# Reshaping an antibody interface against a DUF2750 protein

The target is a DUF2750 domain-containing protein from Cronobacter dublinensis.

Target sequence: MNISNQEIDVMFKKNAKERYIYFVKKIADWECVWALGDDSGYITTEDDDGKLSLPLWPAKEYAQKCAINEWKNLAVKEISLDELLDDFLPTLIEDDVDVVAF

Starting antibody Fv, with heavy (HC) and light (LC) chains each numbered sequentially: VH: EVQLVESGGGVVQPGRSLRLSCAASGFTRSLDLSHWVRQAPGKGPEWVAVIDSSGKRKHSADSVKGRFTISRDNSFNTLYLQMNSLGPEDTAVYYCARQDLLPSLRNPNAQRRFWGQGTLVTVSS VL: QSVLTQPPSVSGAPGQRVTISCTGSSSNSVGSYNIHWYQQLPGRAPKLLIFDNNKRASGVPDRFSGSKSGTSASLAITGLQTEDEAYYYCQSIDISTNGLVFGGGTKVTVL

Folding the sequences together gives this model.
């Protein structure tokens, strides 16, 4: 499904709680999530304590908007909902890596 | 540090079976894609099969589909290739390869693609 | 279906520049996915040389460089040396299966 530029702009202005609710609803509806990365894998972020997070987006257009600065050359990568639930989430929990919506 | 070591190769007659193993050690991340890749004499590499870290999502090349099965045992960090109904066309050096999908804790910018040194399978009558 | 095409051989004298092309089919266009390059010395396993189109793997001299433009990728070797005589393979991924796709390889001969 295509997401309008207006909806994209509105959603990026929402607070973190509202973005997370939207995220959960949309990935349940569309049965996929999106990440940034390349053939070497996925980009992660790191907080001050060294904890890694995997950023995920509910649609390709949202992820593409975040492919800027040091991320400008990264590809948008699709992860099916089945992969997320069966592989990514259990494995990320085991490795103590968070998931961050938006 | 990180190491992939294949074993189980040998000489077999056509129609027989072999099981290859690949022992992995030194990896700090669990999320990966693991592959078998083969290289026949005088030829380039040919992808054989892939499995995800969960062990649930597998794919094989059409040339081996139905005959070869990739599997893994995460308790022993071991990747397997079960090869049935072997023919002369399956003669090759078999490599395991691993693609870590998240950055290393020790060096986030290190390469995350790894290969073993290979094990030779010869199918001859 | 997914095919990466390389010239079967290239040659050059020591000190010269050689290039190796890697061209994809429409279903696995080079412009759609990152390209990696491997060097394979005689009797050895393939060794990662360039990853993510243009990044050198650890220990690879800067006379090796990679680039990607449109539907084609290229590996360049400048200042060609006798130890560069090897087979070189490009590699991409088939995203529908997560399988690896290799080019047919290019033999580099140092004259």
């Amino acid at each position: 499904m295509n997401i309008s530029n207006q909806e994209i702009d509105v959603m990026f202005k929402k607070n973190a709680k509202e973005r997370y609710i939207y995220f959960v609803k949309k990935i349940a509806d569309w049965e996929c999530v999106w990440a940034l990365g390349d053939d070497s894998g996925y980009i992660t972020t790191e907080d001050d304590d060294g904890k890694l997070s995997l950023p995920l987006w509910p649609a390709k257009e949202y992820a593409q908007k975040c492919a800027i600065n040091e991320w400008k050359n990264l590809a948008v990568k699709e992860i099916s909902l089945d992969e997320l639930l069966d592989d990514f989430l259990p494995t990320l929990i085991e490795d103590d890596v968070d998931v961050v919506a938006f | 540090e990180v190491q992939l070591v294949e074993s189980g190769g040998g000489v077999v007659q056509p129609g027989r079976s072999l099981r290859l193993s690949c022992a992995a050690s030194g990896f700090t991340r669990s999320l990966d894609l693991s592959h078998w890749v083969r290289q026949a004499p005088g030829k380039g590499p040919e992808w054989v099969a892939v499995i995800d870290s969960s062990g649930k999502r597998k794919h094989s090349a059409d040339s081996v589909k139905g005959r070869f099965t990739i599997s893994r045992d995460n308790s022993f960090n071991t990747l397997y290739l079960q090869m049935n109904s072997l023919g002369p066309e399956d003669t090759a050096v078999y490599y395991c390869a691993r693609q870590d999908l998240l950055p290393s804790l020790r060096n986030p910018n290190a390469q995350r693609r790894f290969w073993g040194q290979g094990t030779l399978v010869t199918v001859s009558s | 279906q997914s095919v990466l095409t390389q010239p079967p051989s290239v040659s050059g004298a020591p000190g010269q520049r050689v290039t190796i092309s890697c061209t994809g089919s429409s279903s696995n266009s080079v412009g759609s996915y990152n390209i990696h390059w491997y060097q394979q010395l005689p009797g050895r396993a393939p060794k990662l040389l360039i990853f993510d189109n243009n990044k050198r793997a650890s220990g690879v001299p800067d006379r090796f460089s990679g680039s990607k433009s449109g539907t084609s990728a290229s590996l360049a070797i400048t200042g060609l040396q006798t130890e560069d005589e090897a087979y070189y393979y490009c590699q991409s991924i088939d995203i529908s299966t997560n399988g690896l796709v290799f080019g047919g390889g290019t033999k580099v001969t140092v004259l």

None of these binders has been made or assayed, so every structure and binding effect is a prediction.

## Heavy-chain leucines

The first candidate carries HC L31V in CDR-H1, where Leu31 rests against target Phe88 and Thr91. With this substitution, the binder is predicted to attach less firmly than the starting design. Val31 keeps Phe88 and meets target Asp87 but loses Thr91, suggesting that the shorter, beta-branched side chain fills this patch less well.

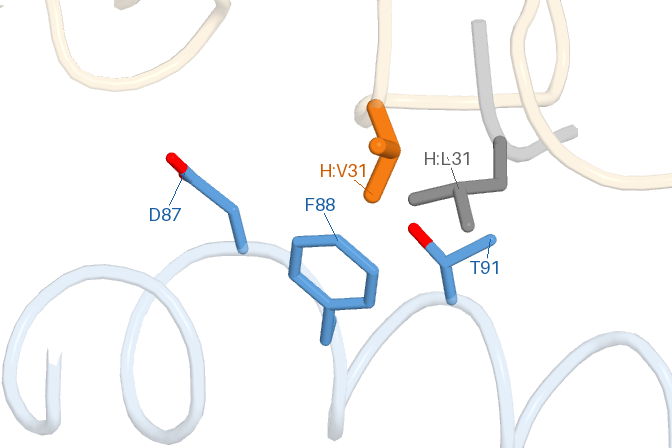
HC L31V, with the old side chain in gray, the new one in orange, and target Asp87, Phe88 and Thr91 in blue. These views use one predicted model apiece and draw its polar contacts as dashes; some don't hold up in repeat predictions, and the text doesn't count them.

HC L101H changes a CDR-H3 leucine that lies against target Tyr42 and shares a backbone hydrogen bond with it. Carrying histidine, the modelled binder binds worse than the running best, still the starting design. It cannot be placed reliably, so contacts offer no explanation, though a polar ring may suit Tyr42 less well than leucine does.

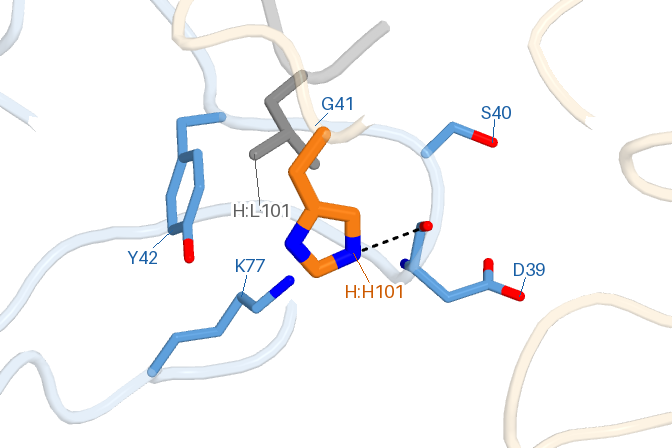
HC L101H, with target Asp39, Ser40, Gly41 and Tyr42.

Next door, HC L102V shortens a leucine that only grazes target Tyr42, Thr44 and Leu92. Following this substitution, the binder is expected to bind far less tightly. Its placement is again uncertain, and leucine's faint contacts do not explain so large a loss. One possibility is that Leu102 helps shape the loop. All three leucines stay.

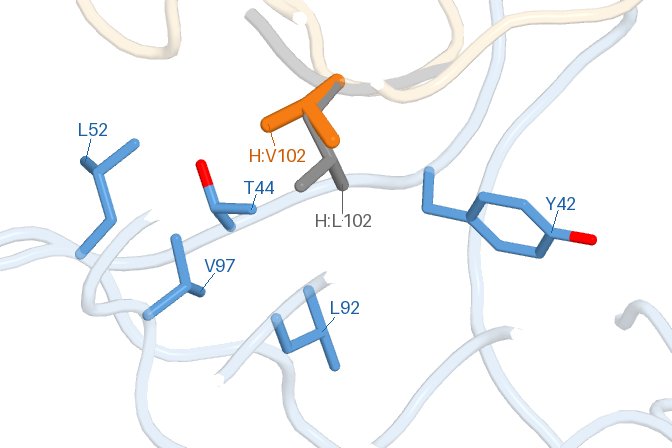
HC L102V laid onto the earlier design's pose, with target Tyr42, Thr44, Leu52, Leu92 and Val97.

## Around target Asp39, Ser40 and Asp95

LC Y33R replaces a CDR-L1 tyrosine that makes no consistent contact with the target. Carrying it, the binder is predicted to attach far more firmly. Arg33 only brushes target Asp39, so the likely benefit is longer-range attraction between its positive charge and this acidic surface. This candidate becomes the running best, and Y33R is carried forward.

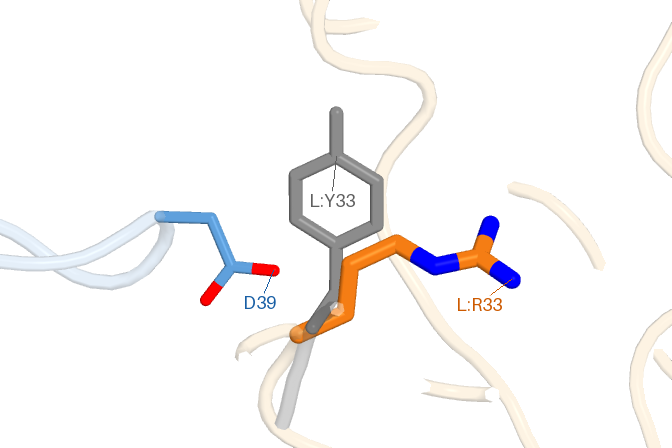
LC Y33R near target Asp39, with the old binder laid onto the new pose.

HC R113Y alters a CDR-H3 arginine that, in the new running best, just reaches target Ser40. With tyrosine, the binder is computed to bind worse. Tyr113 finds no lasting partner, and three links vanish elsewhere: hydrogen bonds from HC Ser30 to target Asp95 and HC Ser53 to target Asp87, and the salt bridge from HC Arg57 to target Asp86. The substitution may both reduce electrostatic attraction and shift how the heavy chain sits.

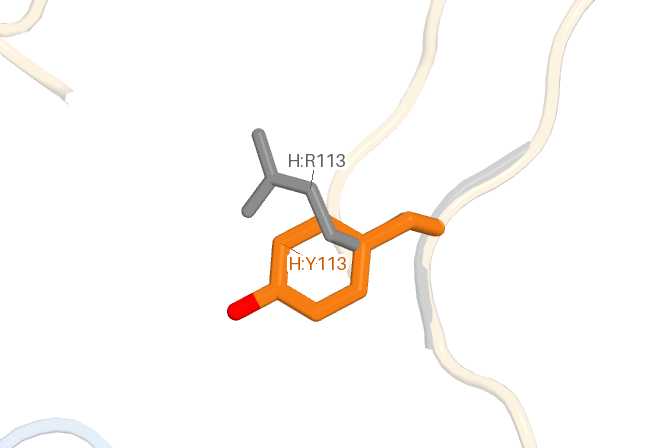
HC R113Y, with the old binder laid onto the new pose and no target residue close enough to draw.

HC S30G removes the side chain of a CDR-H1 serine that hydrogen-bonds to target Asp95 through both backbone and hydroxyl. Following this substitution, predicted binding is less tight. Gly30 keeps only the backbone bond. Elsewhere, HC Arg113 gains a hydrogen bond to target Ser40, while HC Ser53 and Gln99 lose theirs to target Asp87 and Ser40, respectively. The missing hydroxyl and a floppier loop could both contribute.

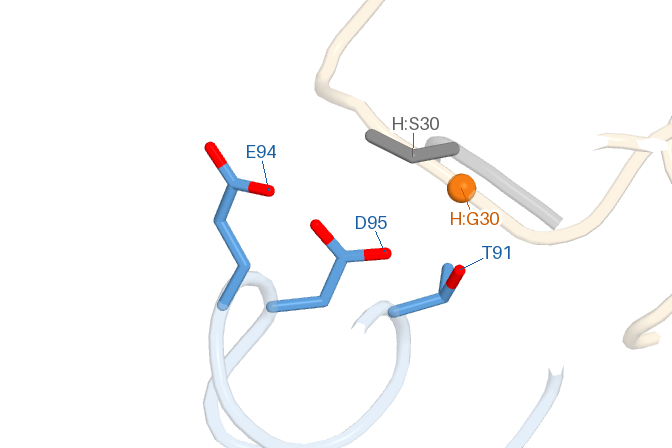
HC S30G, with target Thr91, Glu94 and Asp95.

LC R33I revisits the arginine that skims target Asp39. Carrying isoleucine, the binder is expected to attach less firmly. Ile33 touches Asp39 just as lightly, and HC Arg113 gains a hydrogen bond to target Ser40. Arginine now outperforms both an aromatic and an aliphatic residue here, which points to charge as its advantage, and it stays.

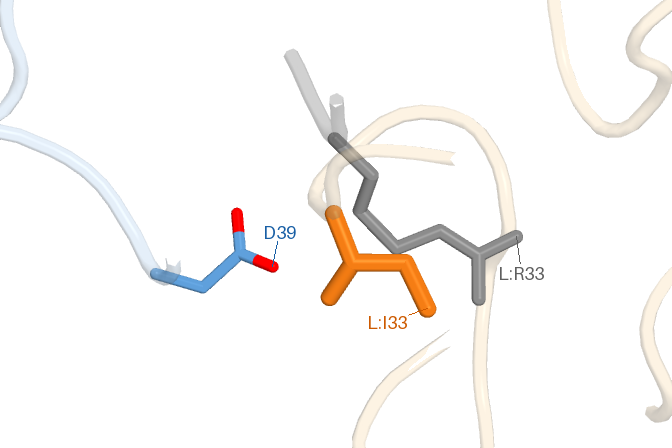
LC R33I, with target Asp39.

## CDR-H2 at target Asp87

HC S53D replaces a serine that hydrogen-bonds to Asp87 on a target helix. This candidate is predicted to bind far worse than the running best. Asp53 puts one negative charge beside another, and the repulsion probably unsettles the loop. HC Ser54 loses its backbone bond to Asp87, and HC Lys56 and Arg57 lose their salt bridges to target Asp86. Arg57 pairs with target Glu83 and Asp87 instead, and HC Arg113 bonds to target Ser40, but these gains evidently fall short.

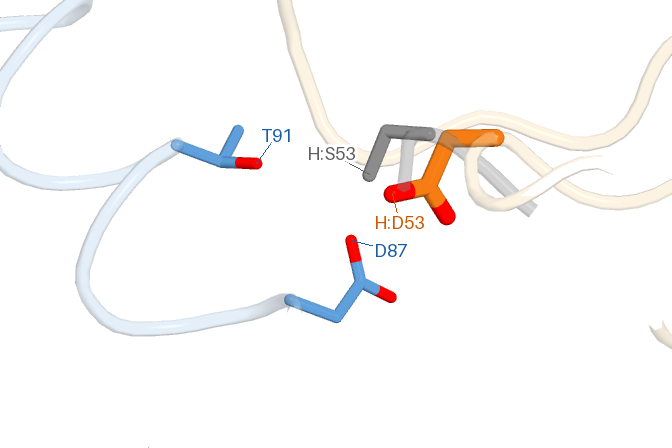
HC S53D, with target Asp87 and Thr91.

## CDR-L1 and the CDR3 loops

LC S32R puts arginine in place of a CDR-L1 serine with no stable target contact. Following this substitution, the binder is expected to bind about as tightly as the running best, so serine stays. Arg32 finds no partner either. Compared with LC position 33, this suggests that an added positive charge depends on precise placement.

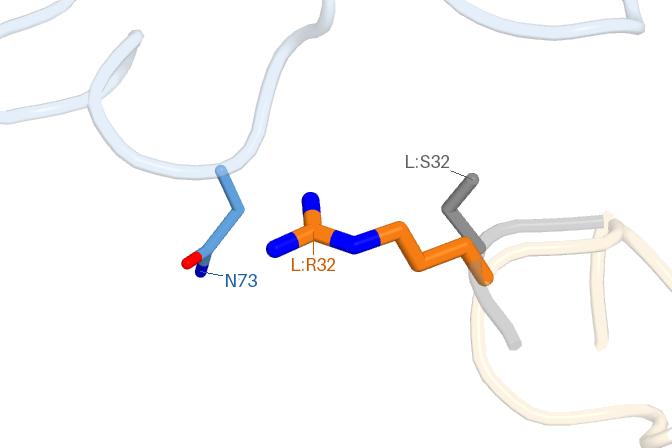
LC S32R, with target Asn73.

LC N34D changes an asparagine whose side chain hydrogen-bonds to target Asp38, Asp39 and Ser40, and whose backbone also bonds to Asp39. Carrying aspartate, the modelled binder attaches less firmly. Asp34 keeps the backbone bond and rests against Asp39, but its charge sits close to both target aspartates. Trading a hydrogen-bond donor for a repelling carboxylate is the likely cost. Elsewhere, HC Pro103 settles against target residues 41 to 43, while HC Leu101 leaves target Gly41 and LC Asp52 loses its bond to target Ser40.

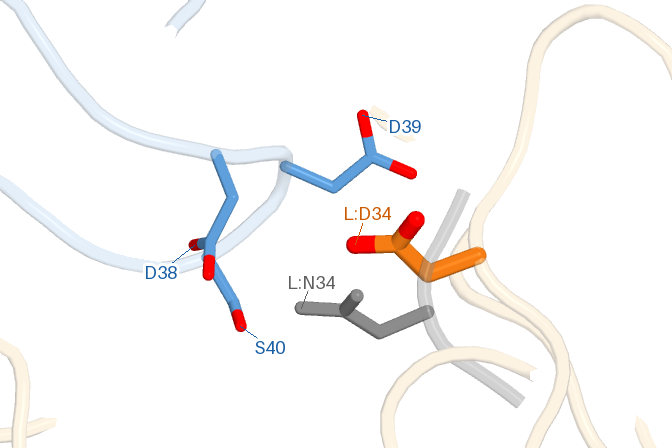
LC N34D, with target Asp38, Asp39 and Ser40.

HC R106K exchanges one basic residue for another in CDR-H3, where Arg106 makes glancing contact with target Glu46. With lysine, the binder is computed to bind much like the running best. Lys106 has no steady partner, but the charge is preserved and there is apparently little contact to lose. Arginine is retained.

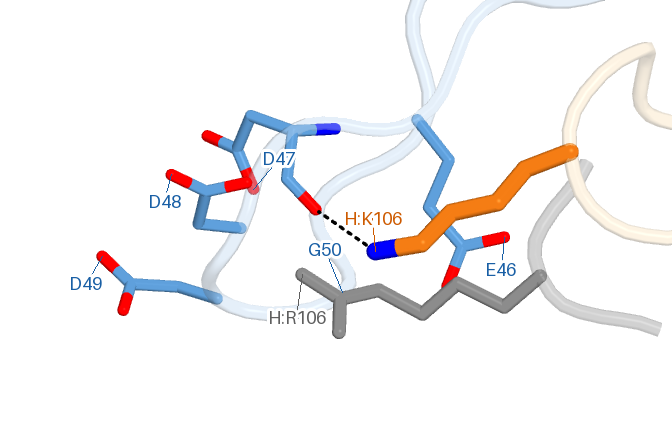
HC R106K, with target Glu46, Asp47, Asp48 and Asp49.

In CDR-L3, LC I93N replaces an isoleucine lying against target Asp39. Following this substitution, predicted binding is about as tight as before. Asn93 keeps that contact and adds a hydrogen bond to the Asp39 backbone, while HC Arg113 gains one to target Ser40. Such bonds may merely repay the cost of stripping water from polar groups. The substitution is not kept.

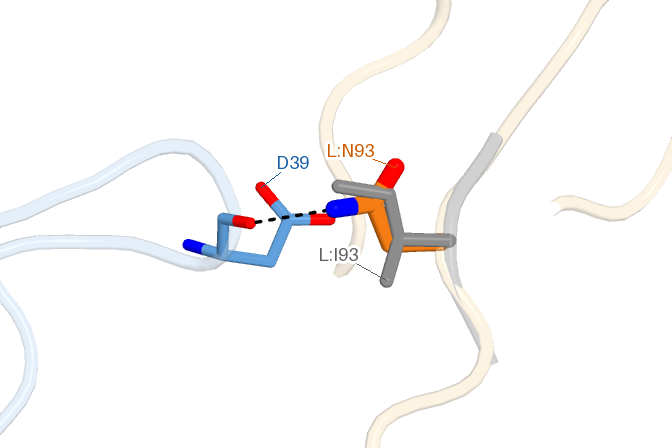
LC I93N, with target Asp39.

## CDR-H2 at target Asp86

HC K56N removes a lysine that leans on target Asp86 and forms a salt bridge with it. Carrying asparagine, the binder is expected to attach with roughly equal firmness. Asn56 hydrogen-bonds to Asp86, and HC Arg113 again picks up target Ser40. A neutral donor seems an adequate stand-in, though the running best keeps lysine.

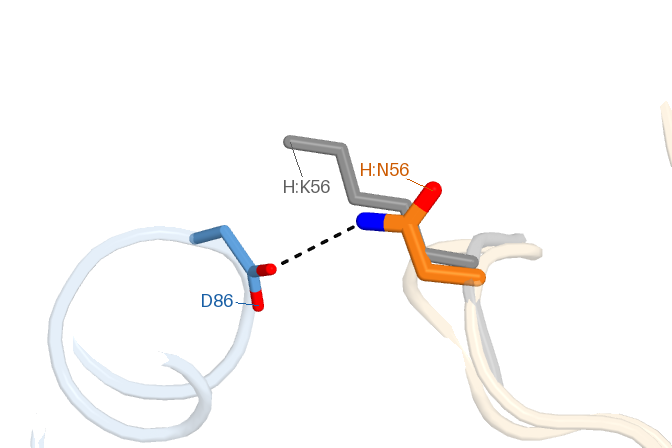
HC K56N, with target Asp86.

HC K56D replaces the same lysine, the partner of target Asp86, with aspartate. This candidate is predicted to bind worse than the running best. Asp56 sits near Asp86 with the same charge. Because the similarly sized asparagine is tolerated, repulsion is a likelier cause than the shorter side chain.

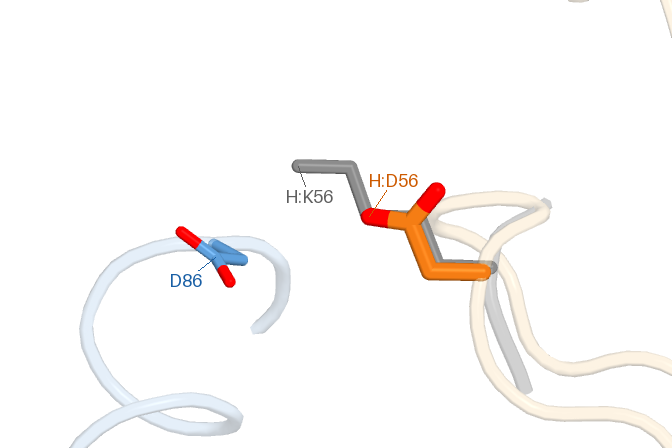
HC K56D, with target Asp86.

## The target's strand and acidic helix

HC P103R changes a CDR-H3 proline that lightly touches target Tyr42, Thr44 and Leu52. Following this substitution, the binder is predicted to bind more tightly, and it becomes the running best. Arg103 forms a salt bridge with target Asp38, lies along Gly41, Tyr42 and Ile43, and pairs its backbone with those of Tyr42 and Thr44. Proline has no backbone NH to donate, so replacing it plausibly allows strand-like pairing while also adding a complementary charge. Nearby, HC Leu102 now meets target Val97 and HC Leu105 meets target Ile43 and Trp71, while HC Leu101 gives up target Gly41.

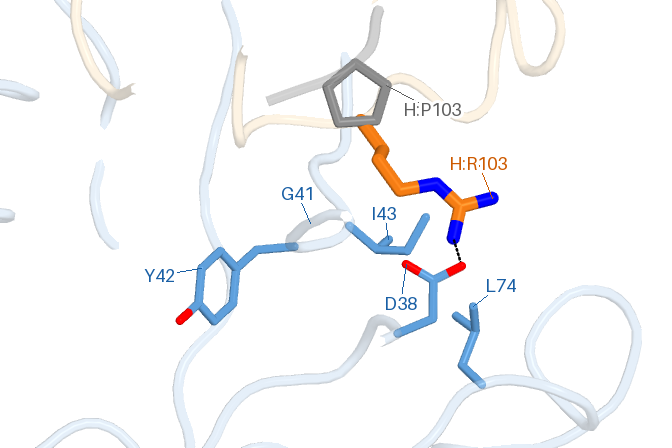
HC P103R, with target Asp38, Gly41, Tyr42 and Ile43.

On that background, HC R57L replaces a CDR-H2 arginine that rests on target Glu83 and forms a salt bridge with target Asp86. Carrying leucine, the binder is expected to attach less firmly. Leu57 still reaches Glu83 but cannot make the salt bridge, which is probably the main loss. HC Lys56 also stops leaning on Asp86, and HC Gln99 loses its bond to the backbone of target Ser40. Arginine stays.

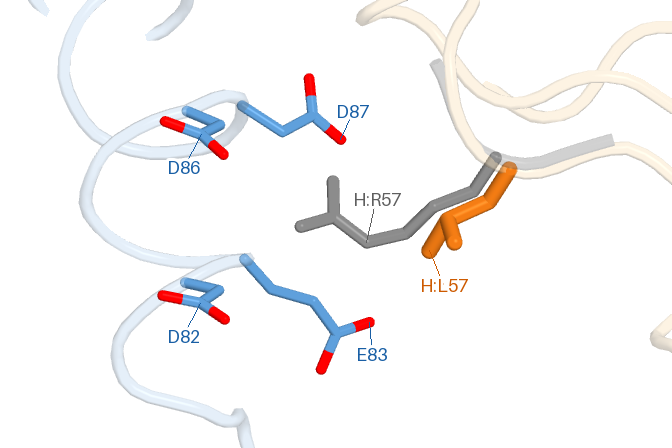
HC R57L, with target Asp82, Glu83, Asp86 and Asp87.

## The interface as a whole

The best design overall carries LC Y33R/HC P103R and is predicted to bind far better than the starting antibody, with a confidently modelled interface.

Final sequence: VH: EVQLVESGGGVVQPGRSLRLSCAASGFTRSLDLSHWVRQAPGKGPEWVAVIDSSGKRKHSADSVKGRFTISRDNSFNTLYLQMNSLGPEDTAVYYCARQDLLRSLRNPNAQRRFWGQGTLVTVSS VL: QSVLTQPPSVSGAPGQRVTISCTGSSSNSVGSRNIHWYQQLPGRAPKLLIFDNNKRASGVPDRFSGSKSGTSASLAITGLQTEDEAYYYCQSIDISTNGLVFGGGTKVTVL

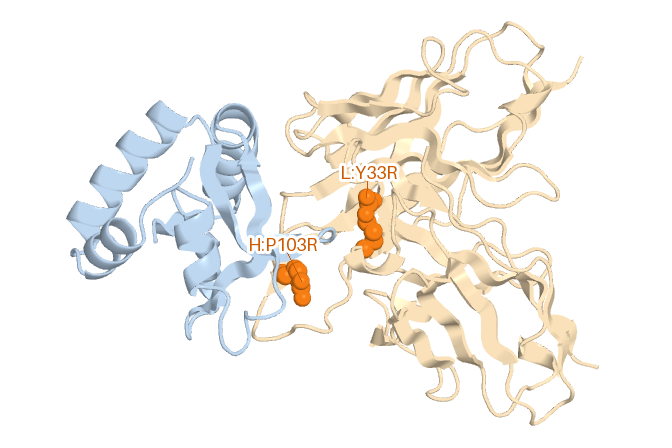
The final complex, with the target in pale blue, the binder in pale orange and the side chains that differ from the start as orange spheres.

The predictions favor well-placed positive charges and hydrogen-bond donors against this acidic target. Around target Asp38, Asp39 and Ser40, they prefer arginine at LC 33, HC 103 and HC 113, and asparagine at LC 34. Along target Tyr42 to Thr44, they favor a CDR-H3 backbone able to pair with the strand, with leucines at HC 101 and 102. On the helical side, they favor leucine at HC 31, small hydroxyl donors at HC 30 and 53, arginine at HC 57, and either lysine or a neutral donor at HC 56.

Arginine at LC 32, asparagine at LC 93 and lysine at HC 106 make little predicted difference. The last comparison predates P103R, however, and HC Arg106 engages target Glu46, Asp47 and Asp48 in the final model, so that tolerance may no longer hold.

The predictions argue against swapping the leucines at HC 31 and 102 for valine or at HC 101 for histidine, removing the hydroxyl at HC 30, or neutralizing the arginines at LC 33, HC 57 and HC 113. They also consistently disfavor a new aspartate facing the target's own, whether at HC 53, HC 56 or LC 34.